# Nanobody mutations against a bacterial metallo-beta-lactamase domain

The site on this bacterial metallo-beta-lactamase domain-containing protein poses a mixed chemical problem. Its loops and helices set aromatic and aliphatic side chains among aspartates, histidines and lysines, so a binder has to cover nonpolar surface without leaving buried polar groups unpaired.

Target sequence: MMTGPGTNTYVLGDRELAVVDPGPDLAAHTDAIMQALSGKPLKWIFVTHTHGDHSPGTQALQALTGASVIGFAPPPDALYQDATFKPDRLFRDGEQIACDGFSMRLIHTPGHVSNHVCFLLEDDALLFTGDHILQGTTPVILPPDGDMRDYLASLAQLQTLSLKALAPGHGDIMHEPEQMITTLIRHRQRREQKIVTALQDLGPAALDVLVTQAYDDVAAHLIPWAKKTLLAHLIKLVRDGRASAEGSLTDEATLWSLSPEPLAGNRS

Starting nanobody sequence: QLQLVESGGGLVQAGGSMRLSCAASGTFGFLEMGWHRQAPGKQRELVAKILGTDPYSDDSVKGRFTISRDNTKNTVYLQMNSLKVEDTAVYYCAASFYPSRPWDYWGQGTQVTVSS

Predicted starting complex, target first:
Amino acid sequence: MMTGPGTNTYVLGDRELAVVDPGPDLAAHTDAIMQALSGKPLKWIFVTHTHGDHSPGTQALQALTGASVIGFAPPPDALYQDATFKPDRLFRDGEQIACDGFSMRLIHTPGHVSNHVCFLLEDDALLFTGDHILQGTTPVILPPDGDMRDYLASLAQLQTLSLKALAPGHGDIMHEPEQMITTLIRHRQRREQKIVTALQDLGPAALDVLVTQAYDDVAAHLIPWAKKTLLAHLIKLVRDGRASAEGSLTDEATLWSLSPEPLAGNRS
Amino acid sequence: QLQLVESGGGLVQAGGSMRLSCAASGTFGFLEMGWHRQAPGKQRELVAKILGTDPYSDDSVKGRFTISRDNTKNTVYLQMNSLKVEDTAVYYCAASFYPSRPWDYWGQGTQVTVSS
């Protein structure tokens, strides 16, 4: 495992090597990767997603090595993503890449960004999680490309796998994957419940009002972040049929409301 | 290589205004950008930051300093109004791909001196 400016690059294999997330386009980081290869051929570059700290080193590394590039292209208009990233071909969810003595399976895990992919090192039951699962923190979910409903569905999908470890884009390898995934799901569910309560107490209300109750445990300098996470949850609640918006989803003045429960409860 | 270049510093009288600019080289935007300052003999401190287009200013400068971001995502500004002698410091631009970590990149700094 190697790190650039806070982002992990993983080097795999024995005779013919693979890299997961080549990092930023920094000569020092690319040189460090080349040195870690120790003169062995690099055949595969796996990219979990296209933020500026994961994908941009791809072109330089490919030019030096001739390696195949595996990952999903970003949407054309995605903010803060590397629009120049081009995988060698169109890859699909569930596809398996045979490498030298090991196999990598692509698992599409939208949430952090829409093109996020985790890579399962099959024989080791090791999942390279990019920014979908991080040590000690929750990943950024920034609408419209980031989506909280997709994020939680992707986590639930990963719960169906028999994993031994998680290798994140930031932080150390995690050795209790089931507990980590459960903790992340519970964390988001608890926050969402606070948001539902804020909608009950304060709605119809704008983000600036809702954040004061739903994120009352967050330091002031983190409130801009909390408002983005709040928006991601509100969009999910609307998609779930549990909330409504009076206005554009991107307008700070938009009023959010909890949807009425059916008055008869359910037709059970 | 990726570089952050500050401009706009200098000497200004107390009560005056100044605008700092920071341009990032590269072909894509940072998720978060911000301004820090370091006065002589003091620790570097956050002044203001912006996540996407959502600003935050430290309480010590709230109402006086405004951070904003160019539509291009790669330039950030600090508008400093009602300057005080205690605002004298080297001002550093910083940028990050991920806001839960230490800042990934720093500029070289620009001196702001507020005279009485």
């Amino acid at each position: 495992m190697m790190t650039g400016p806070g982002t992990n690059t993983y080097v795999l294999g024995d005779r013919e090597l693979a890299v997961v997330d080549p990092g930023p386009d920094l000569a020092a980081h690319t040189d460090a990767i080349m040195q870690a290869l120790s003169g062995k051929p690099l055949k595969w570059i796996f990219v979990t997603h296209t933020h500026g700290d994961h994908s941009p080193g791809t072109q330089a590394l490919q030019a030096l090595t001739g390696a195949s590039v595996i990952g999903f292209a970003p949407p054309p208009d995605a903010l803060y993503q590397d629009a120049t990233f081009k995988p060698d071909r169109l890859f699909r969810d569930g596809e398996q890449i045979a490498c030298d003595g090991f196999s990598m399976r692509l698992i599409h895990t939208p949430g952090h960004v829409s093109n996020h992919v985790c890579f399962l090192l099959e024989d080791d039951a090791l999942l390279f999680t990019g920014d979908h699962i991080l040590q000690g923190t929750t990943p950024v979910i920034l609408p419209p490309d980031g989506d909280m409903r997709d994020y939680l569905a992707s986590l639930a999908q990963l719960q169906t796998l028999s994993l031994k470890a998680l290798a994140p884009g930031h932080g150390d390898i995690m050795h209790e994957p089931e507990q980590m995934i459960t903790t992340l799901i519970r964390h988001r569910q608890r926050r969402e419940q606070k948001i539902v309560t804020a909608l009950q107490d304060l709605g119809p209300a704008a983000l600036d009002v809702l954040v004061t109750q739903a994120y009352d445990d967050v330091a002031a300098h983190l409130i801009p972040w909390a408002k983005k996470t709040l928006l991601a949850h509100l969009i999910k609640l609307v998609r779930d049929g549990r909330a409504s918006a009076e206005g554009s989803l991107t307008d700070e003045a938009t009023l959010w409301s909890l949807s009425p429960e059916p008055l008869a409860g359910n037709r059970s | 290589q990726l570089q952050l270049v500050e401009s706009g510093g200098g000497l200004v009288q107390a009560g005056g205004s100044m605008r700092l600019s920071c341009a990032a080289s590269g072909t894509f935007g940072f998720l978060e950008m911000g301004w820090h300052r370091q006065a002589p003999g003091k620790q570097r401190e956050l002044v203001a930051k912006i996540l996407g287009t959502d600003p935050y200013s430290d309480d010590s400068v709230k109402g006086r300093f405004t951070i904003s971001r160019d539509n291009t995502k790669n330039t950030v500004y600090l508008q400093m109004n009602s300057l005080k002698v205690e605002d004298t410091a080297v001002y550093y631009c910083a940028a990050s791909f991920y806001p839960s970590r230490p800042w990934d990149y720093w500029g070289q700094g620009t001196q702001v001196t507020v005279s009485s």

All structures and binding changes here are computed, not measured. Numbering is sequential along each chain and follows no antibody scheme.

At the start, the binder's CDR1 lies against target loops around P56 and Y80, CDR2 meets the helical stretch from A220 to K228, and CDR3 reaches target D53, V140 and W225. Each step is compared with the working design, the best variant so far.

## Step 1: F97→Y + R101→L

Predicted binding verdict, F97→Y + R101→L in the binder: greatly worsened. In CDR3, F97 rests on target G52 and D53, while R101 grazes target G6 and H170. Adding a hydroxyl and removing a positive charge near an aspartate could each be costly, but the variant cannot be placed reliably. The starting design stays.

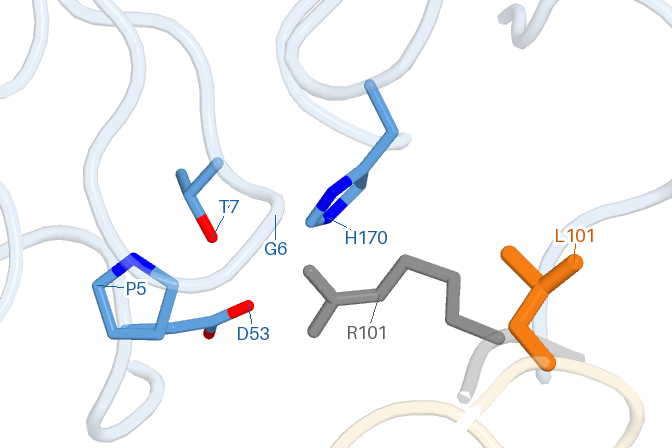
R101→L laid onto the earlier pose, with the old side chain gray, the new one orange, and target residues including G6, D53 and H170 blue. Each close-up shows one of several predicted models, with close polar atoms joined by dashes; the text goes by what most predictions agree on, which may be fewer bonds.

## Step 2: L51→Y

The L51→Y variant is predicted to be a much weaker binder than the working design. L51 in CDR2 sits against target P224 and W225. Tyrosine may fit this nonpolar patch poorly because of its length or its hydroxyl, though no dependable pose confirms it. Leucine stays.

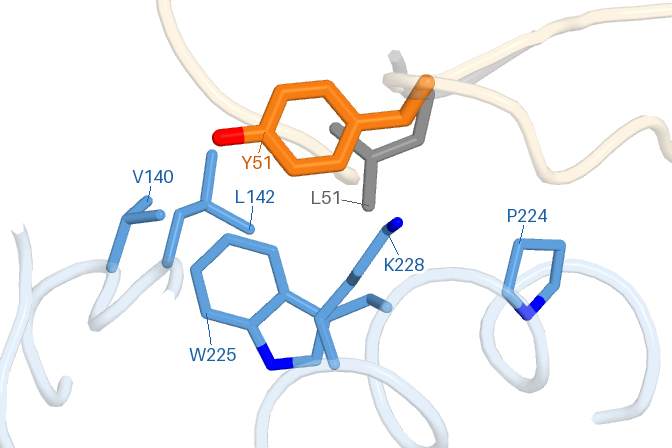
L51→Y laid onto the earlier pose, beside target P224, W225 and K228.

## Step 3: G52→F + P55→V

G52→F + P55→V is expected to impair binding. In CDR2, binder G52 skims target Y80, and P55 skims target P224. Glycine and proline both shape loops, so replacing them may distort CDR2, but the variant's placement is uncertain. Neither mutation is kept.

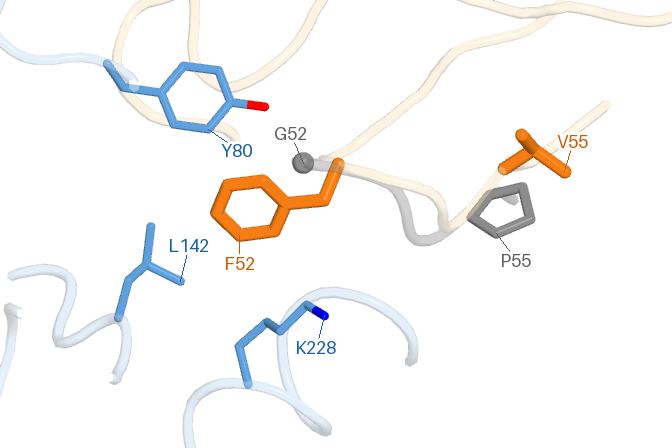
G52→F + P55→V with target Y80, L142 and K228.

## Step 4: L31→P

The L31→P variant is predicted to gain a great deal of affinity. L31 in CDR1 contacts target Y80, V140 and L142, and proline keeps Y80 and L142. Elsewhere, binder E32 gains a hydrogen bond to target W225, F28 reaches target D82, and D54 is no longer close to the like-charged target E252. Proline's restricted backbone plausibly settles the loop so that its neighbors fit better. This becomes the working design.

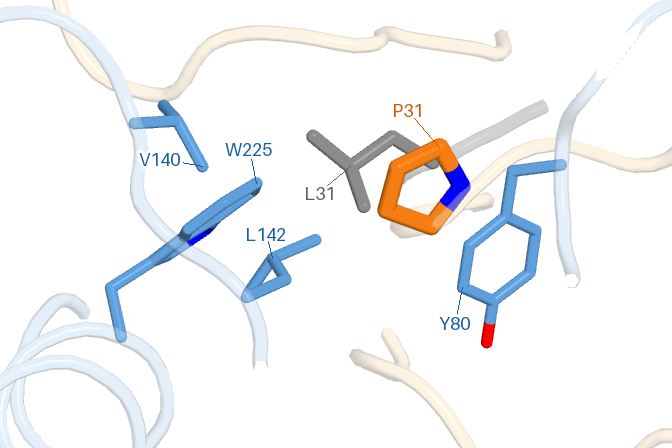
L31→P with target Y80, V140, L142 and W225.

## Step 5: G29→F + F30→I

Computed binding verdict, G29→F + F30→I: much worse. Both original CDR1 residues only brush target Y80, and the variant has no trustworthy pose. Such light contacts do not explain the loss, which may involve loop shape. The pair is dropped.

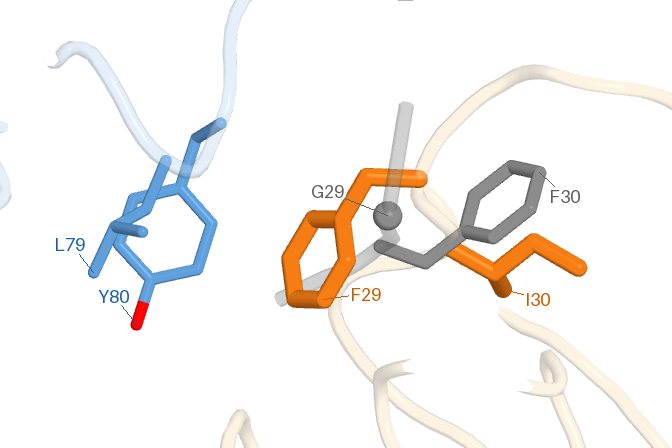
G29→F + F30→I with target L79 and Y80.

## Step 6: P99→F

The P99→F variant is modelled as a far weaker binder. P99 in CDR3 lies on target V140 and W225. Phenylalanine keeps both and adds L222, but binder K49 loses a hydrogen bond to target H221, and Y98 leaves target V140. Binder D54 gains a salt bridge to target K228 while nearing E252. The larger ring, or the loss of proline's rigidity, seems to unsettle the wider interface. Proline stays.

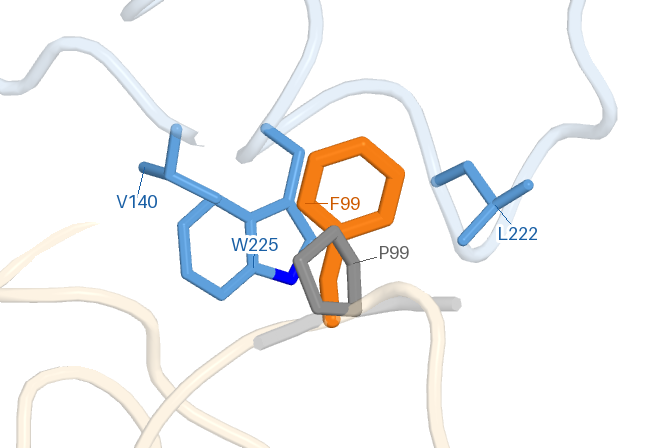
P99→F with target V140, L222 and W225.

## Step 7: F28→S + F30→I

F28→S + F30→I is expected to impair binding severely. F28 in CDR1 covers target G52, P56 and D82, whereas serine only just reaches Q81. Position 30 stays marginal to target Y80. Binder R101 also loses the salt bridge it makes to target D53 in the working design. Lost aromatic packing is a plausible cause, but F30→I, shared with step 5, may also contribute. Neither is kept.

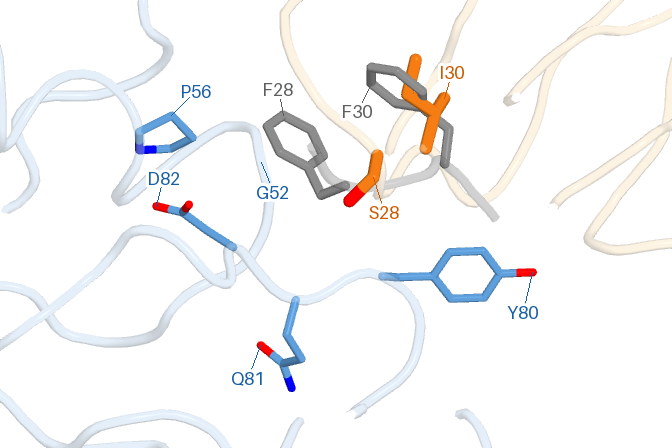
F28→S + F30→I with target G52, P56, Y80, Q81 and D82.

## Step 8: P31→L + R101→Y

The P31→L + R101→Y variant is predicted to lose much of its affinity. The first mutation reverses step 4, beside target Y80 and L142. The second removes an arginine that pairs with target D53 and hydrogen-bonds to H170. No reliable pose emerges, and the reversal alone could account for the loss. The working design stands.

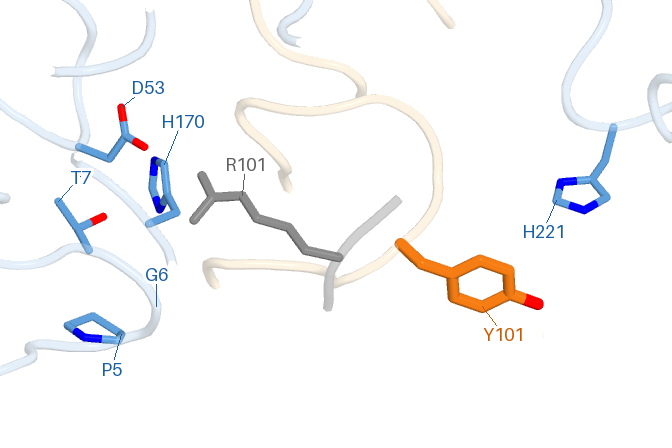
R101→Y laid onto the earlier pose, near target D53, H170 and H221.

## Step 9: F28→G + L51→F

Predicted binding verdict, F28→G + L51→F: about steady. Glycine gives up F28's packing, while F51 extends leucine's contacts to target V140 and K228. Binder T27 gains a hydrogen bond to target D82, and E32 loses its hold on target W225. Gains and losses may cancel. That a ring can fit at 51 hints that the hydroxyl is the trouble in step 2, although the backgrounds differ. The pair is not carried forward.

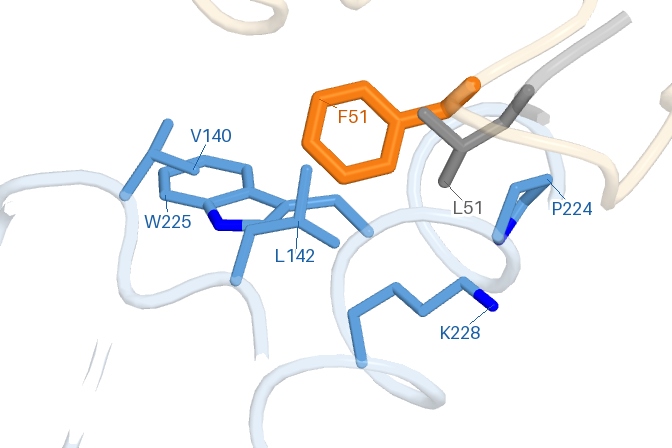
L51→F with target V140, P224, W225 and K228.

## Step 10: T27→Q + F97→H

The T27→Q + F97→H variant is computed to be a much weaker binder. In CDR1, glutamine loosens threonine's contact with target T84. In CDR3, histidine keeps target G52 and D53 but loses H51, and binder Q1 and K49 each lose a hydrogen bond. A smaller, more polar ring may cover this loop less well, but the two effects cannot be separated. Both are dropped.

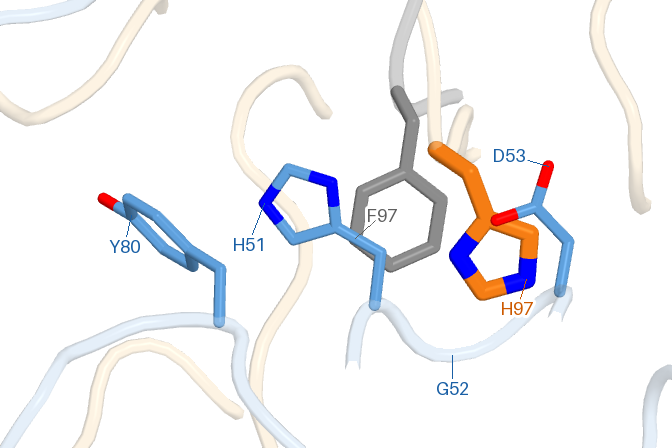
F97→H with target H51, G52, D53 and Y80.

## Step 11: G52→D + W103→P

G52→D + W103→P is expected to improve binding. Where the CDR2 glycine hardly meets target Y80, aspartate hydrogen-bonds to it and forms a salt bridge with target K228. Position 103 in CDR3 has no lasting target contact before or after. The paired carboxylate is the likelier explanation, although proline could help through loop shape. Both enter the working design.

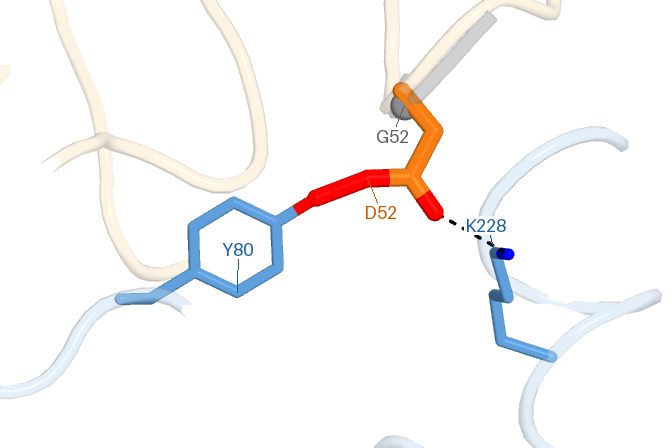
G52→D with target Y80 and K228.

## Step 12: G29→Q + E32→M

The G29→Q + E32→M variant is predicted to lose affinity sharply. In CDR1, Q29 adds contact with target L79 and Y80. M32 still lies against target W225 but loses glutamate's hydrogen bond, and binder D54 moves close to target E252. The missing bond is a reasonable suspect, though it is not isolated here. Neither mutation is kept.

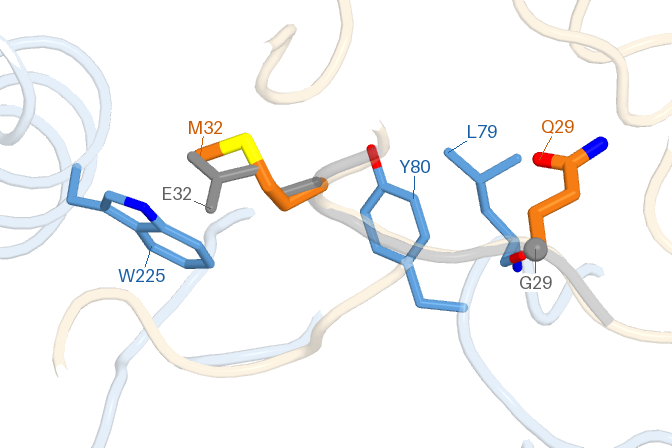
G29→Q + E32→M with target L79, Y80 and W225.

## Step 13: E32→D

Modelled binding verdict, E32→D: worsened. Aspartate retains both the hydrogen bond and the packing with target W225, so the contacts do not explain the drop. Being one methylene shorter, it may reach the indole with poorer geometry. Glutamate stays.

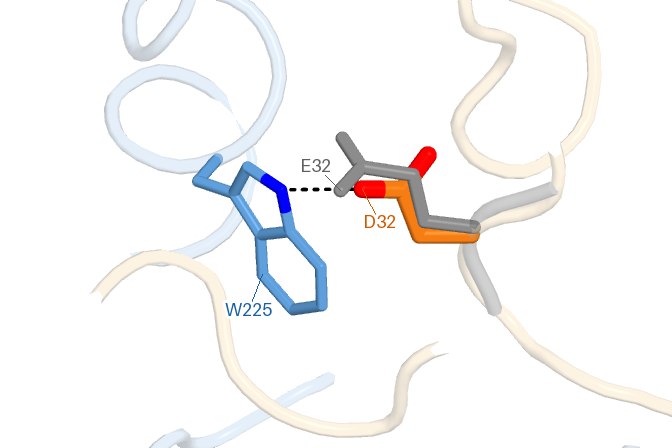
E32→D with target W225.

## Step 14: G29→R + F30→M

The G29→R + F30→M variant is little different from the working design in predicted binding. R29 settles against target L79 and Y80, and M30 remains peripheral. Meanwhile, binder framework residues Q1 and L2 lose hydrogen bonds to the backbone of target A27 and D25, perhaps offsetting the gain. Position 29 can evidently take a large side chain, but the working design is unchanged.

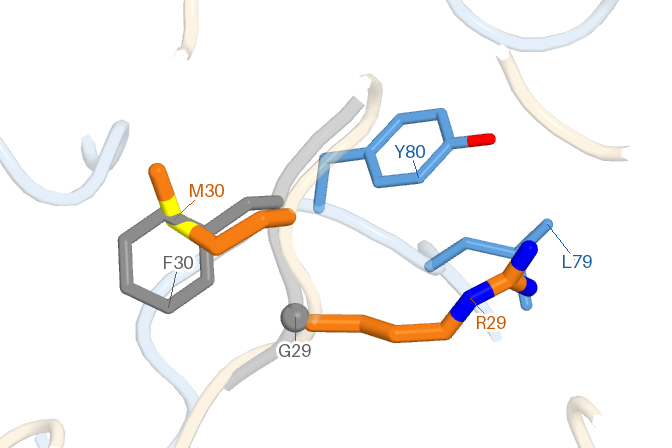
G29→R + F30→M with target L79 and Y80.

## Step 15: Y98→R

Y98→R is expected to make little difference to binding. Y98 in CDR3 contacts target H112, L134 and V140 and hydrogen-bonds to D131. Arginine bonds to target H170 instead, while binder R101 loses its own bond to H170 and its salt bridge to target D53. One arginine appears to displace the other. The mutation is not kept.

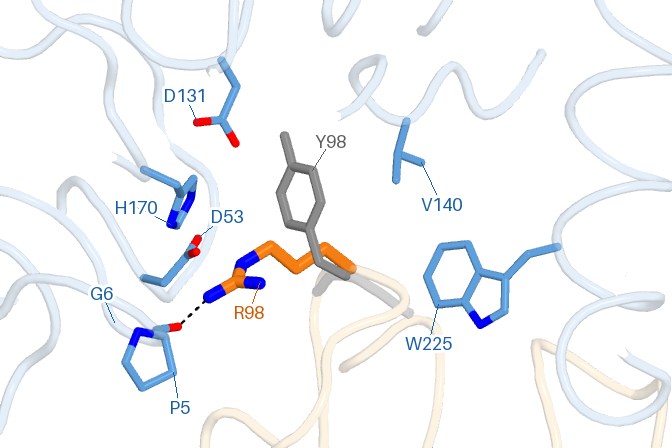
Y98→R with target D53, D131, V140 and H170.

## Step 16: Y98→N + S100→I

The Y98→N + S100→I variant is predicted to gain affinity. Asparagine gives up tyrosine's contacts and only grazes target V140 and W225. S100 lightly touches target L222, whereas isoleucine has no consistent partner. Between them, binder P99 regains target V140. The contacts explain little of the gain, though CDR3 may sit with less strain. Both mutations join the working design.

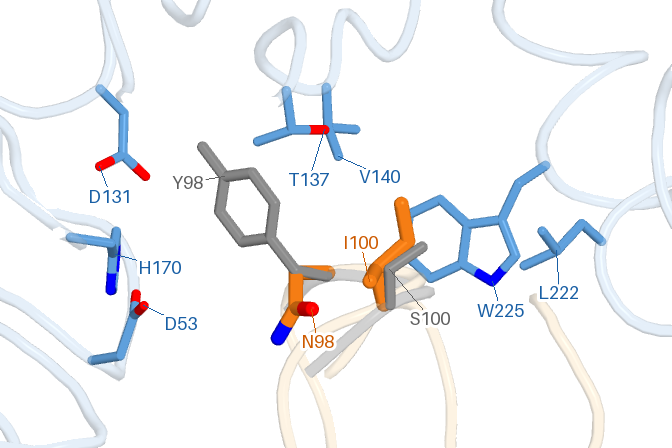
Y98→N + S100→I with target D131, V140, L222 and W225.

## Step 17: P31→Y + R101→Y

Predicted binding verdict, P31→Y + R101→Y: greatly worsened. Binder P31 nestles among target Y80, L142 and W225, where tyrosine may be too bulky, and a neutral Y101 cannot replace the salt bridge to target D53. Without a credible pose, either could be responsible. Both are dropped.

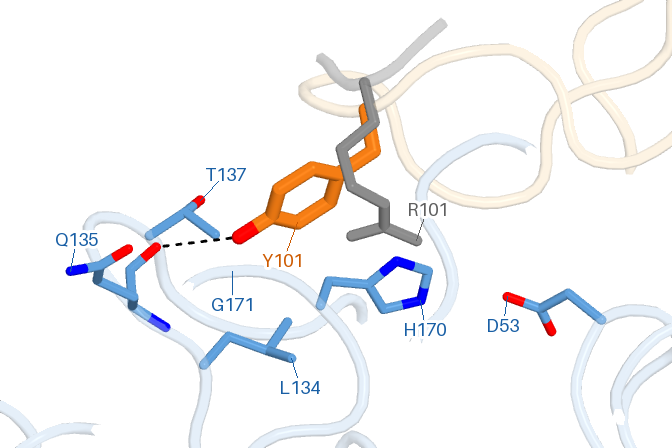
R101→Y with target D53, L134 and H170.

## The resulting design

The best design is that of step 16, carrying L31→P + G52→D + Y98→N + S100→I + W103→P. It is predicted to bind far better than the start, with a confidently modelled interface.

Final sequence: QLQLVESGGGLVQAGGSMRLSCAASGTFGFPEMGWHRQAPGKQRELVAKILDTDPYSDDSVKGRFTISRDNTKNTVYLQMNSLKVEDTAVYYCAASFNPIRPPDYWGQGTQVTVSS

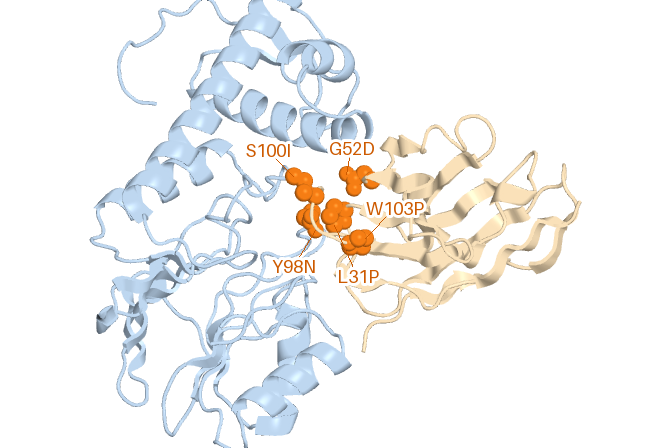
The final complex, with the target pale blue, the binder pale orange, and side chains that differ from the start as orange spheres.

## What this target wants

The predictions favor a compact proline at binder position 31, against target Y80, L142 and W225, the only gain traced to a single mutation. Around target W225 they also favor glutamate over aspartate at 32, a nonpolar residue such as leucine at 51, and proline at 99.

With less certainty, since the evidence comes from paired mutations, they favor aspartate at 52 for target Y80 and K228, arginine at 101 for target D53 and H170, and phenylalanines at 28 and 97 over the target's H51 to P56 stretch. Position 98 need not be aromatic, and asparagine there does well alongside isoleucine at 100.

The predictions argue against tyrosine at 51, phenylalanine at 99, and extra packing that comes at the cost of established hydrogen bonds.